# Designing a minibinder against a RimI-like acetylase

The target is a RimI-like enzyme, annotated as an acetylase of ribosomal protein S18. The binding site spans helix, strand and loop surfaces, mixing nonpolar patches with charged side chains and exposed backbone.

Target sequence: MRDPVWLMGSVWREGARDTMREMEDDDNARHAPESAAVRGDILIEAARPGDVADIEALVREAYEPYIARIGRPPGPLGEDYAVVVGDGRATVARRNGRIVGLLITALHADHVLIENVAVATSERGTGLGSALLAIADDRARAARVPEVRLYTQEKMTENLAFYPRRGFVETGRRTQDGFARVFFAKRV

Starting binder, 65 residues: MTESDRRILEQLKSYAERKGSKSARNLYEYLKASDPGEFKERLRVARYFNMMLEELFRRLMEAAE

Predicted complex (target, then binder):
């Protein structure tokens, strides 16, 4: 009986996989990462209850700029992260003890839903976002479900470009809960 | 599907309804959709997805005895 690799803590290093090319064109030009000697490895692991405040801070950093664009807080800003962590749905990436990445997944009958993926501004262009998405793929394979799904708000146009480059295809658009959502799926 | 598998499903469904738990409802649907002979593996995977529900899974496993 094999243990799923996504349950074990892991060390991820920049450029250790074919992820060094994950860059947003404009965002990467604005960040000069510290030298490799200063940054340390990233530890990816299940979130703990003590992480909730830091998760909330990362989510605020990632989503607060979209409030004006959408005209209301995006769904992640209203989420109860104590419940998410308590359900075992949250995975965090740490660098030097700081939470710099978040992945929230939910297992469904025939897919894994990515409920949230967020990367600190300091980690843009490092490939961490793609590494977190790859974990969702691994989870779908371990669960023997055929696909990974997500949705994003239509006005989060950066996401609409990001996900197709990572193998997602748009499957539909609809208004739900007052949000104009774009739905994506990726076969795994 | 064994009688213990059915008990696990019924307890999980009841729990999801009593608590209004979306996570427990998703687990119920995932386990219910298992092919013949697949239930035990799906239960093992579901446990890894939902660490906070470990006490619930312990009780479900006891009810399956």
């Amino acid at each position: 009986m094999r243990d799923p690799v996504w349950l074990m803590g892991s060390v991820w290093r920049e450029g250790a996989r074919d992820t060094m090319r994950e860059m947003e064109d404009d965002d990467n030009a604005r960040h000069a990462p510290e030298s490799a000697a200063v940054r340390g490895d990233i530890l990816i692991e299940a979130a703990r209850p003590g992480d909730v405040a830091d998760i909330e801070a990362l989510v605020r950093e990632a989503y607060e700029p979209y409030i004006a664009r959408i005209g209301r807080p995006p769904g992640p800003l209203g989420e109860d992260y104590a419940v998410v962590v308590g359900d075992g749905r949250a995975t965090v990436a740490r660098r030097n003890g700081r939470i710099v990445g978040l992945l929230i997944t939910a297992l469904h009958a025939d897919h894994v839903l990515i409920e949230n993926v967020a990367v600190a501004t300091s980690e843009r262009g490092t490939g961490l976002g793609s590494a977190l998405l790859a974990i969702a793929d691994d989870r779908a394979r371990a669960a023997r479900v055929p696909e990974v799904r997500l949705y994003t708000q239509e006005k989060m146009t950066e996401n609409l470009a990001f996900y197709p480059r990572r193998g997602f295809v748009e499957t539909g658009r609809r208004t739900q809960d007052g949000f104009a959502r774009v739905f994506f799926a990726k076969r795994v | 599907m064994t009688e213990s598998d059915r008990r696990i499903l019924e307890q999980l469904k009841s729990y999801a309804e009593r608590k209004g738990s979306k996570s427990a409802r998703n687990l119920y649907e995932y386990l219910k959709a298992s092919d013949p002979g697949e239930f035990k593996e799906r239960l093992r995977v579901a446990r890894y997805f939902n660490m906070m529900l470990e006490e619930l899974f312990r009780r479900l496993m006891e009810a399956a005895e």

All structures here are computed, and each outcome reflects a model's assessment of the interface rather than a measurement.

Initially, Tyr30 on the binder's helix 2 lies against target Leu107, His108, Ala109, Ala143 and Val145. On helix 3, Val45 meets target Ala142 and Ala143, while Phe49 meets target Trp6, Leu107 and Arg139. Binder Ser23 and Met52 both reach target Asp87.

Each variant is made from, and compared with, the reference, meaning the best design so far. All changes are in the binder.

## The loop after helix 3 and its neighbours

Leu27Ile+Met52Val scores above the starting design and becomes the reference. Position 27, in helix 2, has no steady target contact with either side chain. In the loop, Met52 rests on target Asp87 and shares a backbone hydrogen bond with Gly86, whereas Val52 sits against target Gly88. Binder Ser21 and the backbone of Lys22 gain hydrogen bonds to Asp87, although Lys22 also nears the like-charged target Arg89. Neither change can yet take the credit alone.

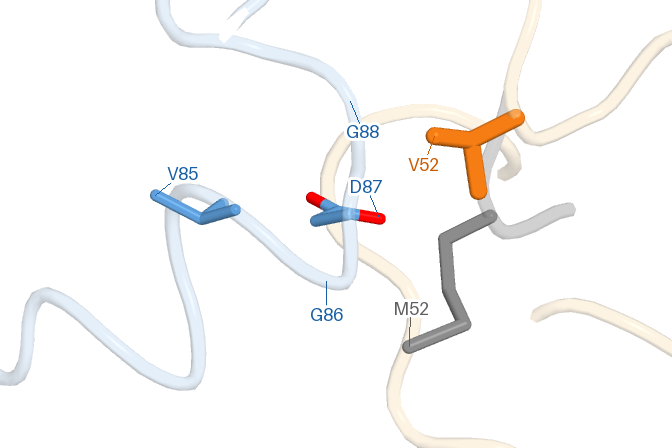
Met52Val beside target Gly86, Asp87 and Gly88, with the old side chain in gray, the new one in orange and target residues in blue. Here and below, any dashes link polar atoms that lie close in one sampled model; the text counts only contacts that most of the models share.

With Val52Met, the modelled interaction gets weaker. Methionine lies against target Gly86 instead of Gly88, and binder Ser21 and Lys22 let go of Asp87. Because Ile27 stays, this reversal isolates a benefit of valine, whose compact shape may let the binder settle around Asp87.

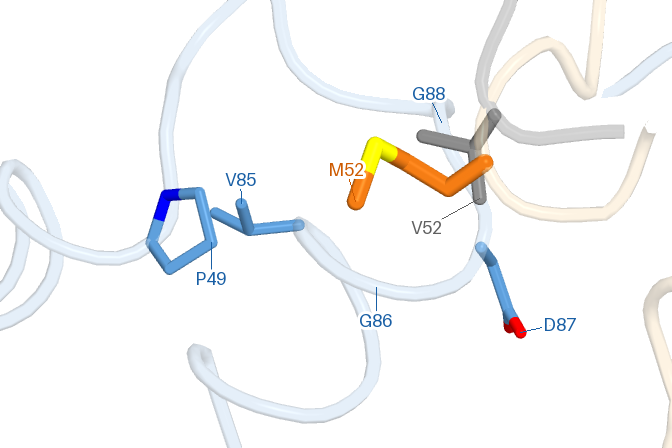
Val52Met with target Val85, Gly86, Asp87 and Gly88.

Val45Thr+Asn50His is predicted to destabilize the complex. Thr45 keeps valine's contact with target Ala143 and adds Trp6. In the loop, Asn50 hydrogen-bonds to the target's Asp87 backbone and rests on Gly88, but His50 only grazes them. Either that lost bond or a polar threonine on a nonpolar patch could be responsible.

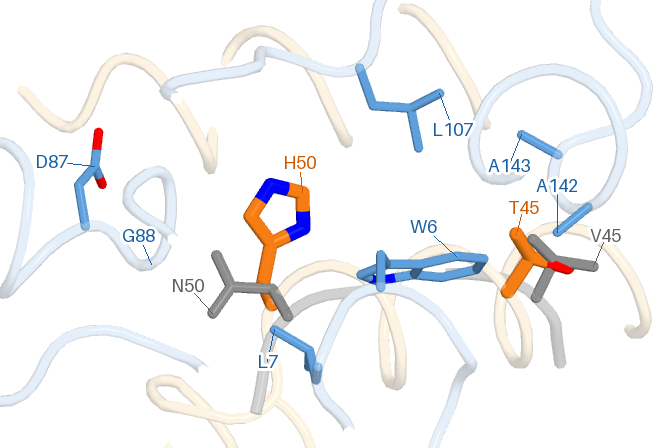
Val45Thr+Asn50His with target Trp6, Asp87, Gly88 and Ala143.

## Where helices 2 and 3 face the target

Arg44Thr scores below the reference. From helix 3, arginine reaches target Met1, while the much shorter threonine finds no steady partner. Binder Ser21 and Lys22 also lose their bonds to target Asp87, and new contacts along helix 2 apparently fail to compensate.

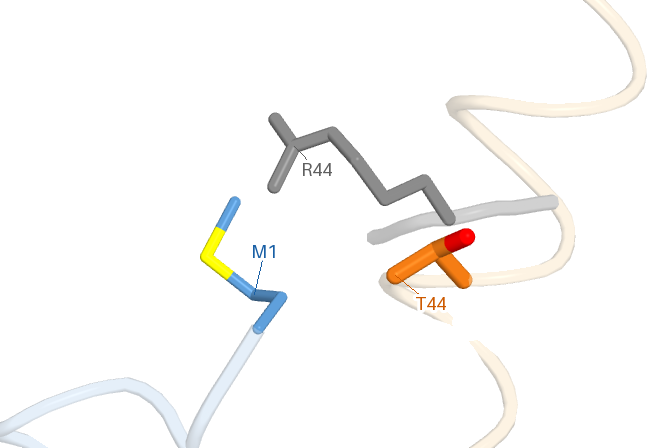
Arg44Thr near target Met1.

The modelled interaction gets much weaker with Tyr30Asn. Asparagine keeps the hydrogen bond to the target's Ala143 backbone and still touches Leu107, but gives up His108, Ala109 and Val145, and the binder shifts. The bond alone seems insufficient without a broad ring covering this largely nonpolar patch.

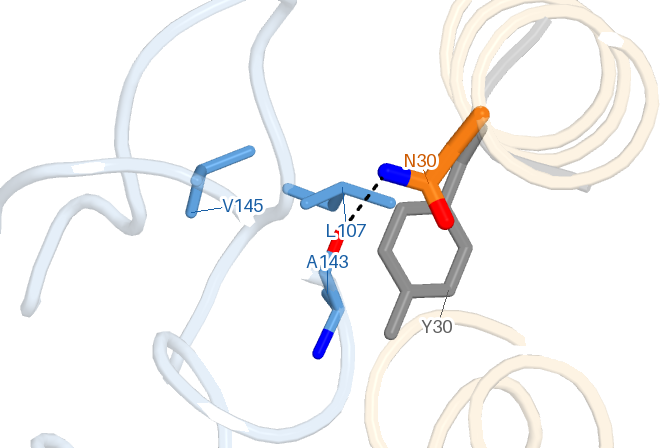
Tyr30Asn with target Leu107, Ala143 and Val145, the old binder overlaid on the new pose.

Tyr30Val also falls far below the reference. The model cannot place this binder reliably, so its contacts are unknown. Valine is hydrophobic but short and has no hydroxyl, which suggests that nonpolar character alone cannot replace tyrosine.

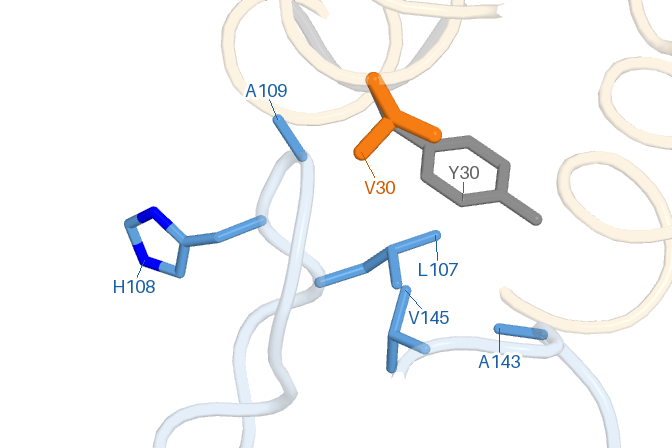
Tyr30Val overlaid on the earlier pose, with target Leu107, His108, Ala109, Ala143 and Val145.

Ala33Asn+Arg44Lys is predicted to destabilize the complex greatly. On helix 2, Ala33 only brushes target Ala109, whereas Asn33 hydrogen-bonds to its backbone. Lys44, however, loses arginine's contact with target Met1, and binder Ser21 and Lys22 release Asp87. A new hydrogen bond need not mean a better interface, though this pair does not show which change costs more.

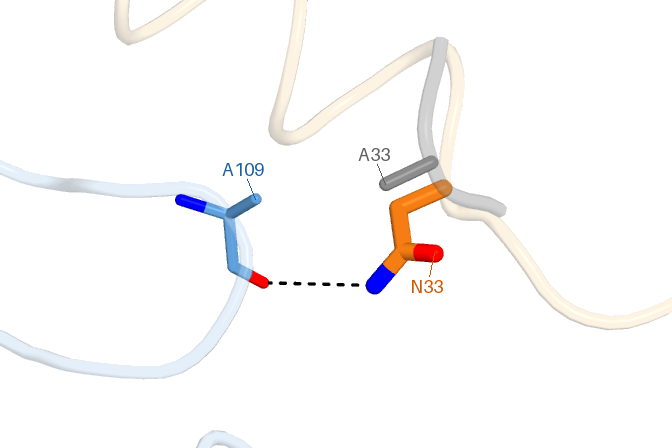
Ala33Asn beside target Ala109.

Glu41Ile scores below the reference. Both side chains, on helix 3, make only glancing contact with target Arg144, and the Ser21 and Lys22 bonds to target Asp87 again disappear. Removing a negative charge near arginine may hurt, but the local contacts do not explain the result.

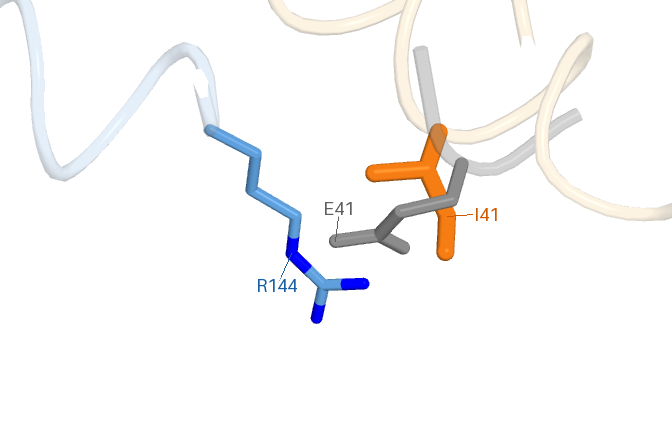
Glu41Ile near target Arg144.

Tyr48Asn leaves the modelled interaction about the same, and the reference stays. Tyr48, on helix 3, lies against target Asp3, Pro4 and Leu7, while asparagine makes no steady contact. Binder Phe49 meanwhile trades target Trp6 for Thr105 and Ala106. Either this rearrangement compensates or the ring at 48 contributes little.

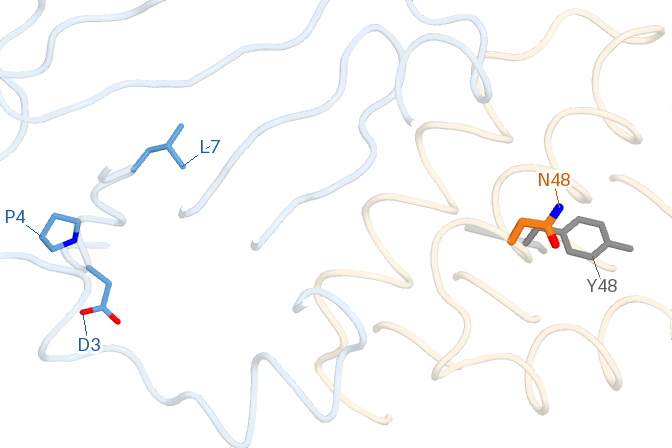
Tyr48Asn with target Asp3, Pro4 and Leu7.

## Around target Asp87 and Met1

Val52Ile is predicted to destabilize the complex. The slightly larger side chain contacts target Gly86 and Asp87 instead of Gly88, and binder Lys22 and Ser23 lose hydrogen bonds to Asp87. Isoleucine is branched like valine, so this result and the methionine one both point to a size limit.

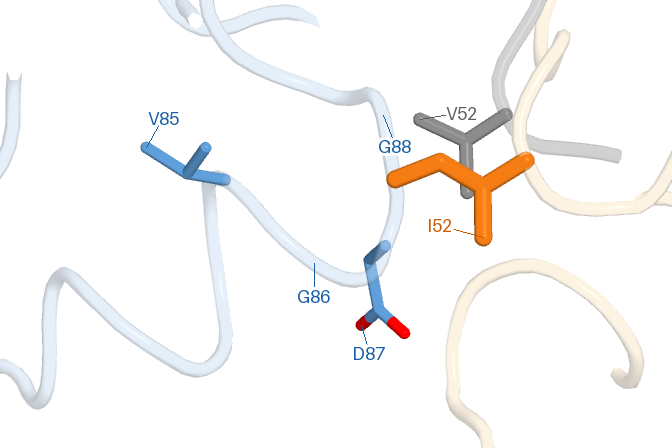
Val52Ile with target Gly86, Asp87 and Gly88.

With Arg44Lys alone, the modelled interaction gets weaker. Lysine keeps the positive charge but scarcely reaches target Met1, and binder Ser21 and Lys22 lose target Asp87. Arginine's length and flat tip may offer packing that neither lysine nor threonine supplies. The drop is smaller than for Ala33Asn+Arg44Lys, implying that Asn33 adds a cost in that pair.

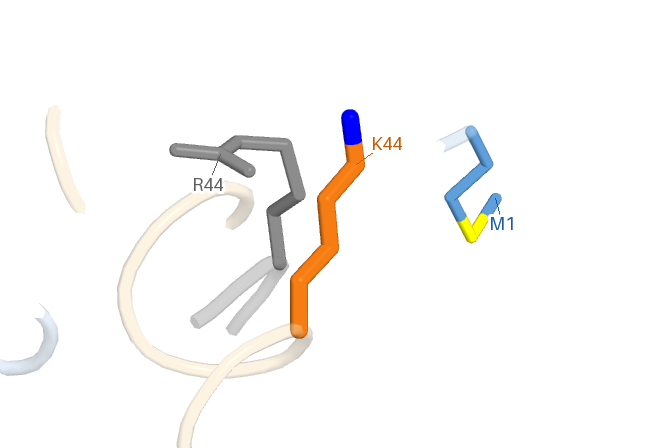
Arg44Lys near target Met1.

Ser23Ala+Val52Ile scores below the reference. Ser23, on helix 2, hydrogen-bonds to target Asp87 through both side chain and backbone, whereas alanine has no hydroxyl and hardly touches it. Ile52 again leaves target Gly88 for Asp87. Since Val52Ile is unfavorable by itself, alanine's share is uncertain.

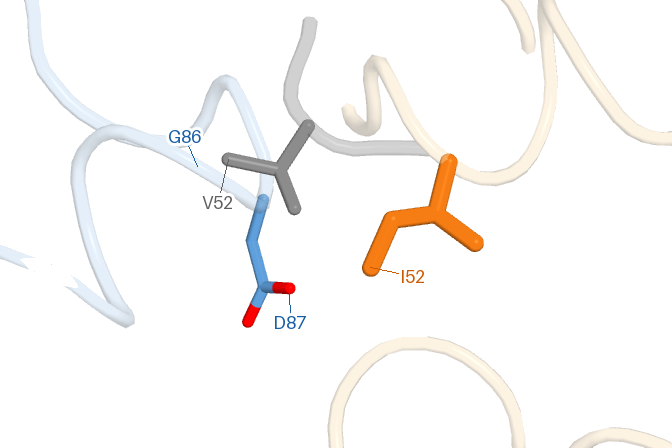
Ser23Ala+Val52Ile at position 52, with target Gly86 and Asp87 and the old binder overlaid on the new pose.

## Helix 2 along target Asp87 and His108

Ser23Gln is predicted to destabilize the complex. Glutamine leans on target Asp87 and Arg89 but makes none of serine's hydrogen bonds, and the binder's Lys22 backbone loses its bond too. A short side chain probably lets this end of the helix approach the aspartate closely.

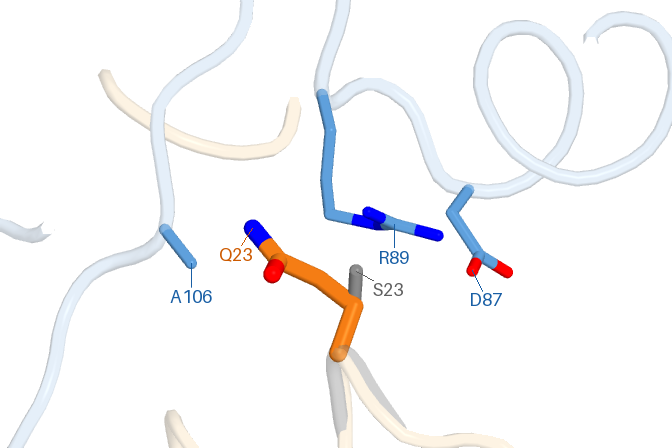
Ser23Gln with target Asp87, Arg89 and Ala106, the old binder overlaid on the new pose.

Asn26Ile scores far below the reference. Asn26 only skims target Ala106, Leu107 and His108, yet with isoleucine the model finds no dependable placement for the binder. Such light contacts do not explain so large a drop, though a branched, nonpolar group may fit poorly beside this strand.

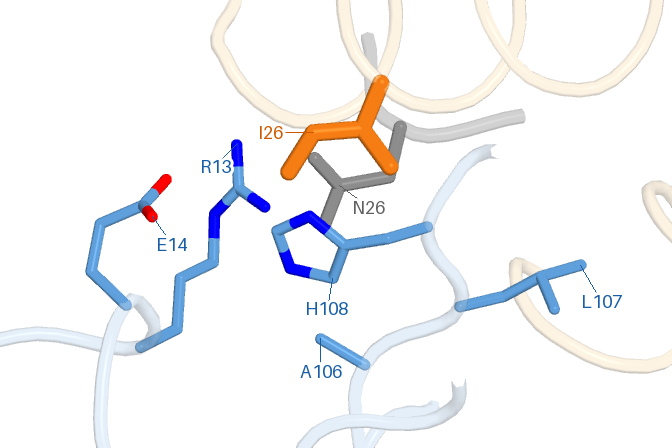
Asn26Ile with target Ala106, Leu107 and His108.

## The end of helix 3 and the adjoining loop

With Phe49Tyr, the modelled interaction gets stronger, and this variant becomes the reference. The ring stays against target Leu107 and Arg139, gives up Trp6 and gains a hydrogen bond to Thr105. Binder Asn50 also bonds to the target's Gly88 backbone. The added hydroxyl plausibly supplies a polar partner while preserving much of the aromatic packing.

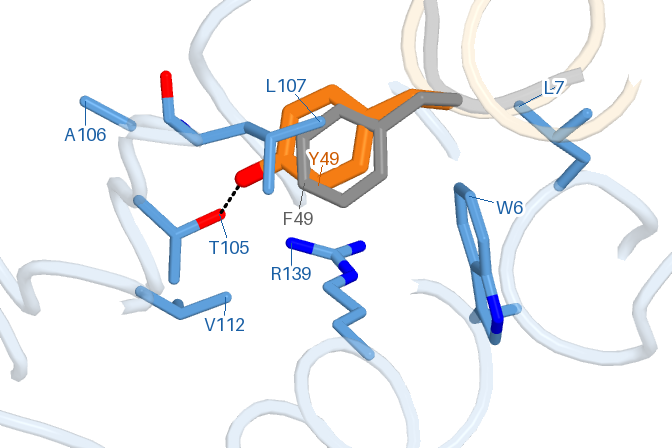
Phe49Tyr with target Trp6, Thr105, Leu107 and Arg139.

Leu53Asn is predicted to stabilize the complex greatly and is carried forward. Leucine has no steady target contact from this loop position, whereas asparagine hydrogen-bonds to the target's Gly86 backbone. The binder shifts: Glu38 forms a salt bridge with target Arg144, and Arg42 moves its hydrogen bond from the target's Ala109 backbone to that of Ala143, also nearing the like-charged Arg144. Ser23 keeps only its backbone bond to target Asp87. The gain probably reflects both the new anchor and the repositioning.

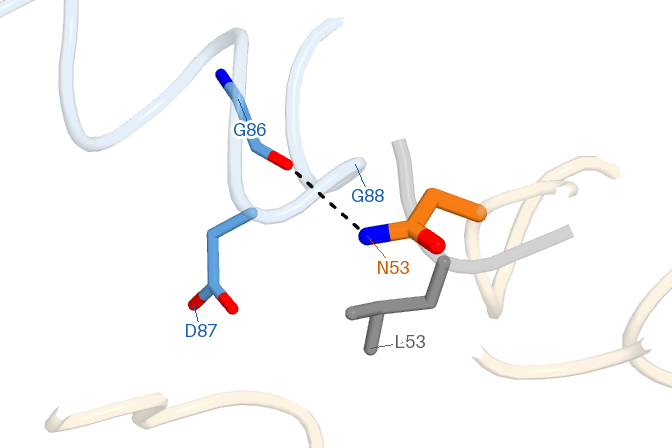
Leu53Asn with target Gly86, Asp87 and Gly88, the old binder overlaid on the new pose.

## What this target wants

The best design is Leu27Ile+Phe49Tyr+Met52Val+Leu53Asn, which scores far above the start and has a confidently predicted interface.

Final sequence: MTESDRRILEQLKSYAERKGSKSARNIYEYLKASDPGEFKERLRVARYYNMVNEELFRRLMEAAE

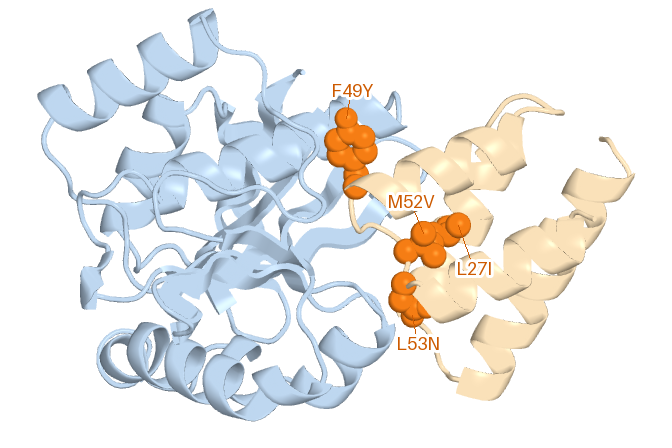
The final complex, with the target in pale blue, the binder in pale orange and side chains that differ from the start as orange spheres.

The predictions favor a large aromatic, tyrosine, at binder position 30, covering the target's Leu107–Ala109, Ala143 and Val145. They also favor tyrosine at 49, although in the final pose it lies against target Glu34 and Ala142, with binder Met51 covering Leu107 and Arg139. Binder Val45 adds packing on Ala142.

Around target Gly86–Gly88, they favor compact side chains and hydrogen-bond donors: Ser21 and the backbones of Lys22 and Ser23 toward Asp87, valine at 52, and asparagine at 53 toward Gly86. Salt bridges from binder Glu38 to target Arg144 and binder Lys22 to target Glu115 complete the modelled interface.

In the earlier pose, position 48 tolerates asparagine, but the predictions argue against shrinking Tyr30, enlarging 23 or 52, placing isoleucine at 26 or 41, or replacing Arg44 with lysine or threonine.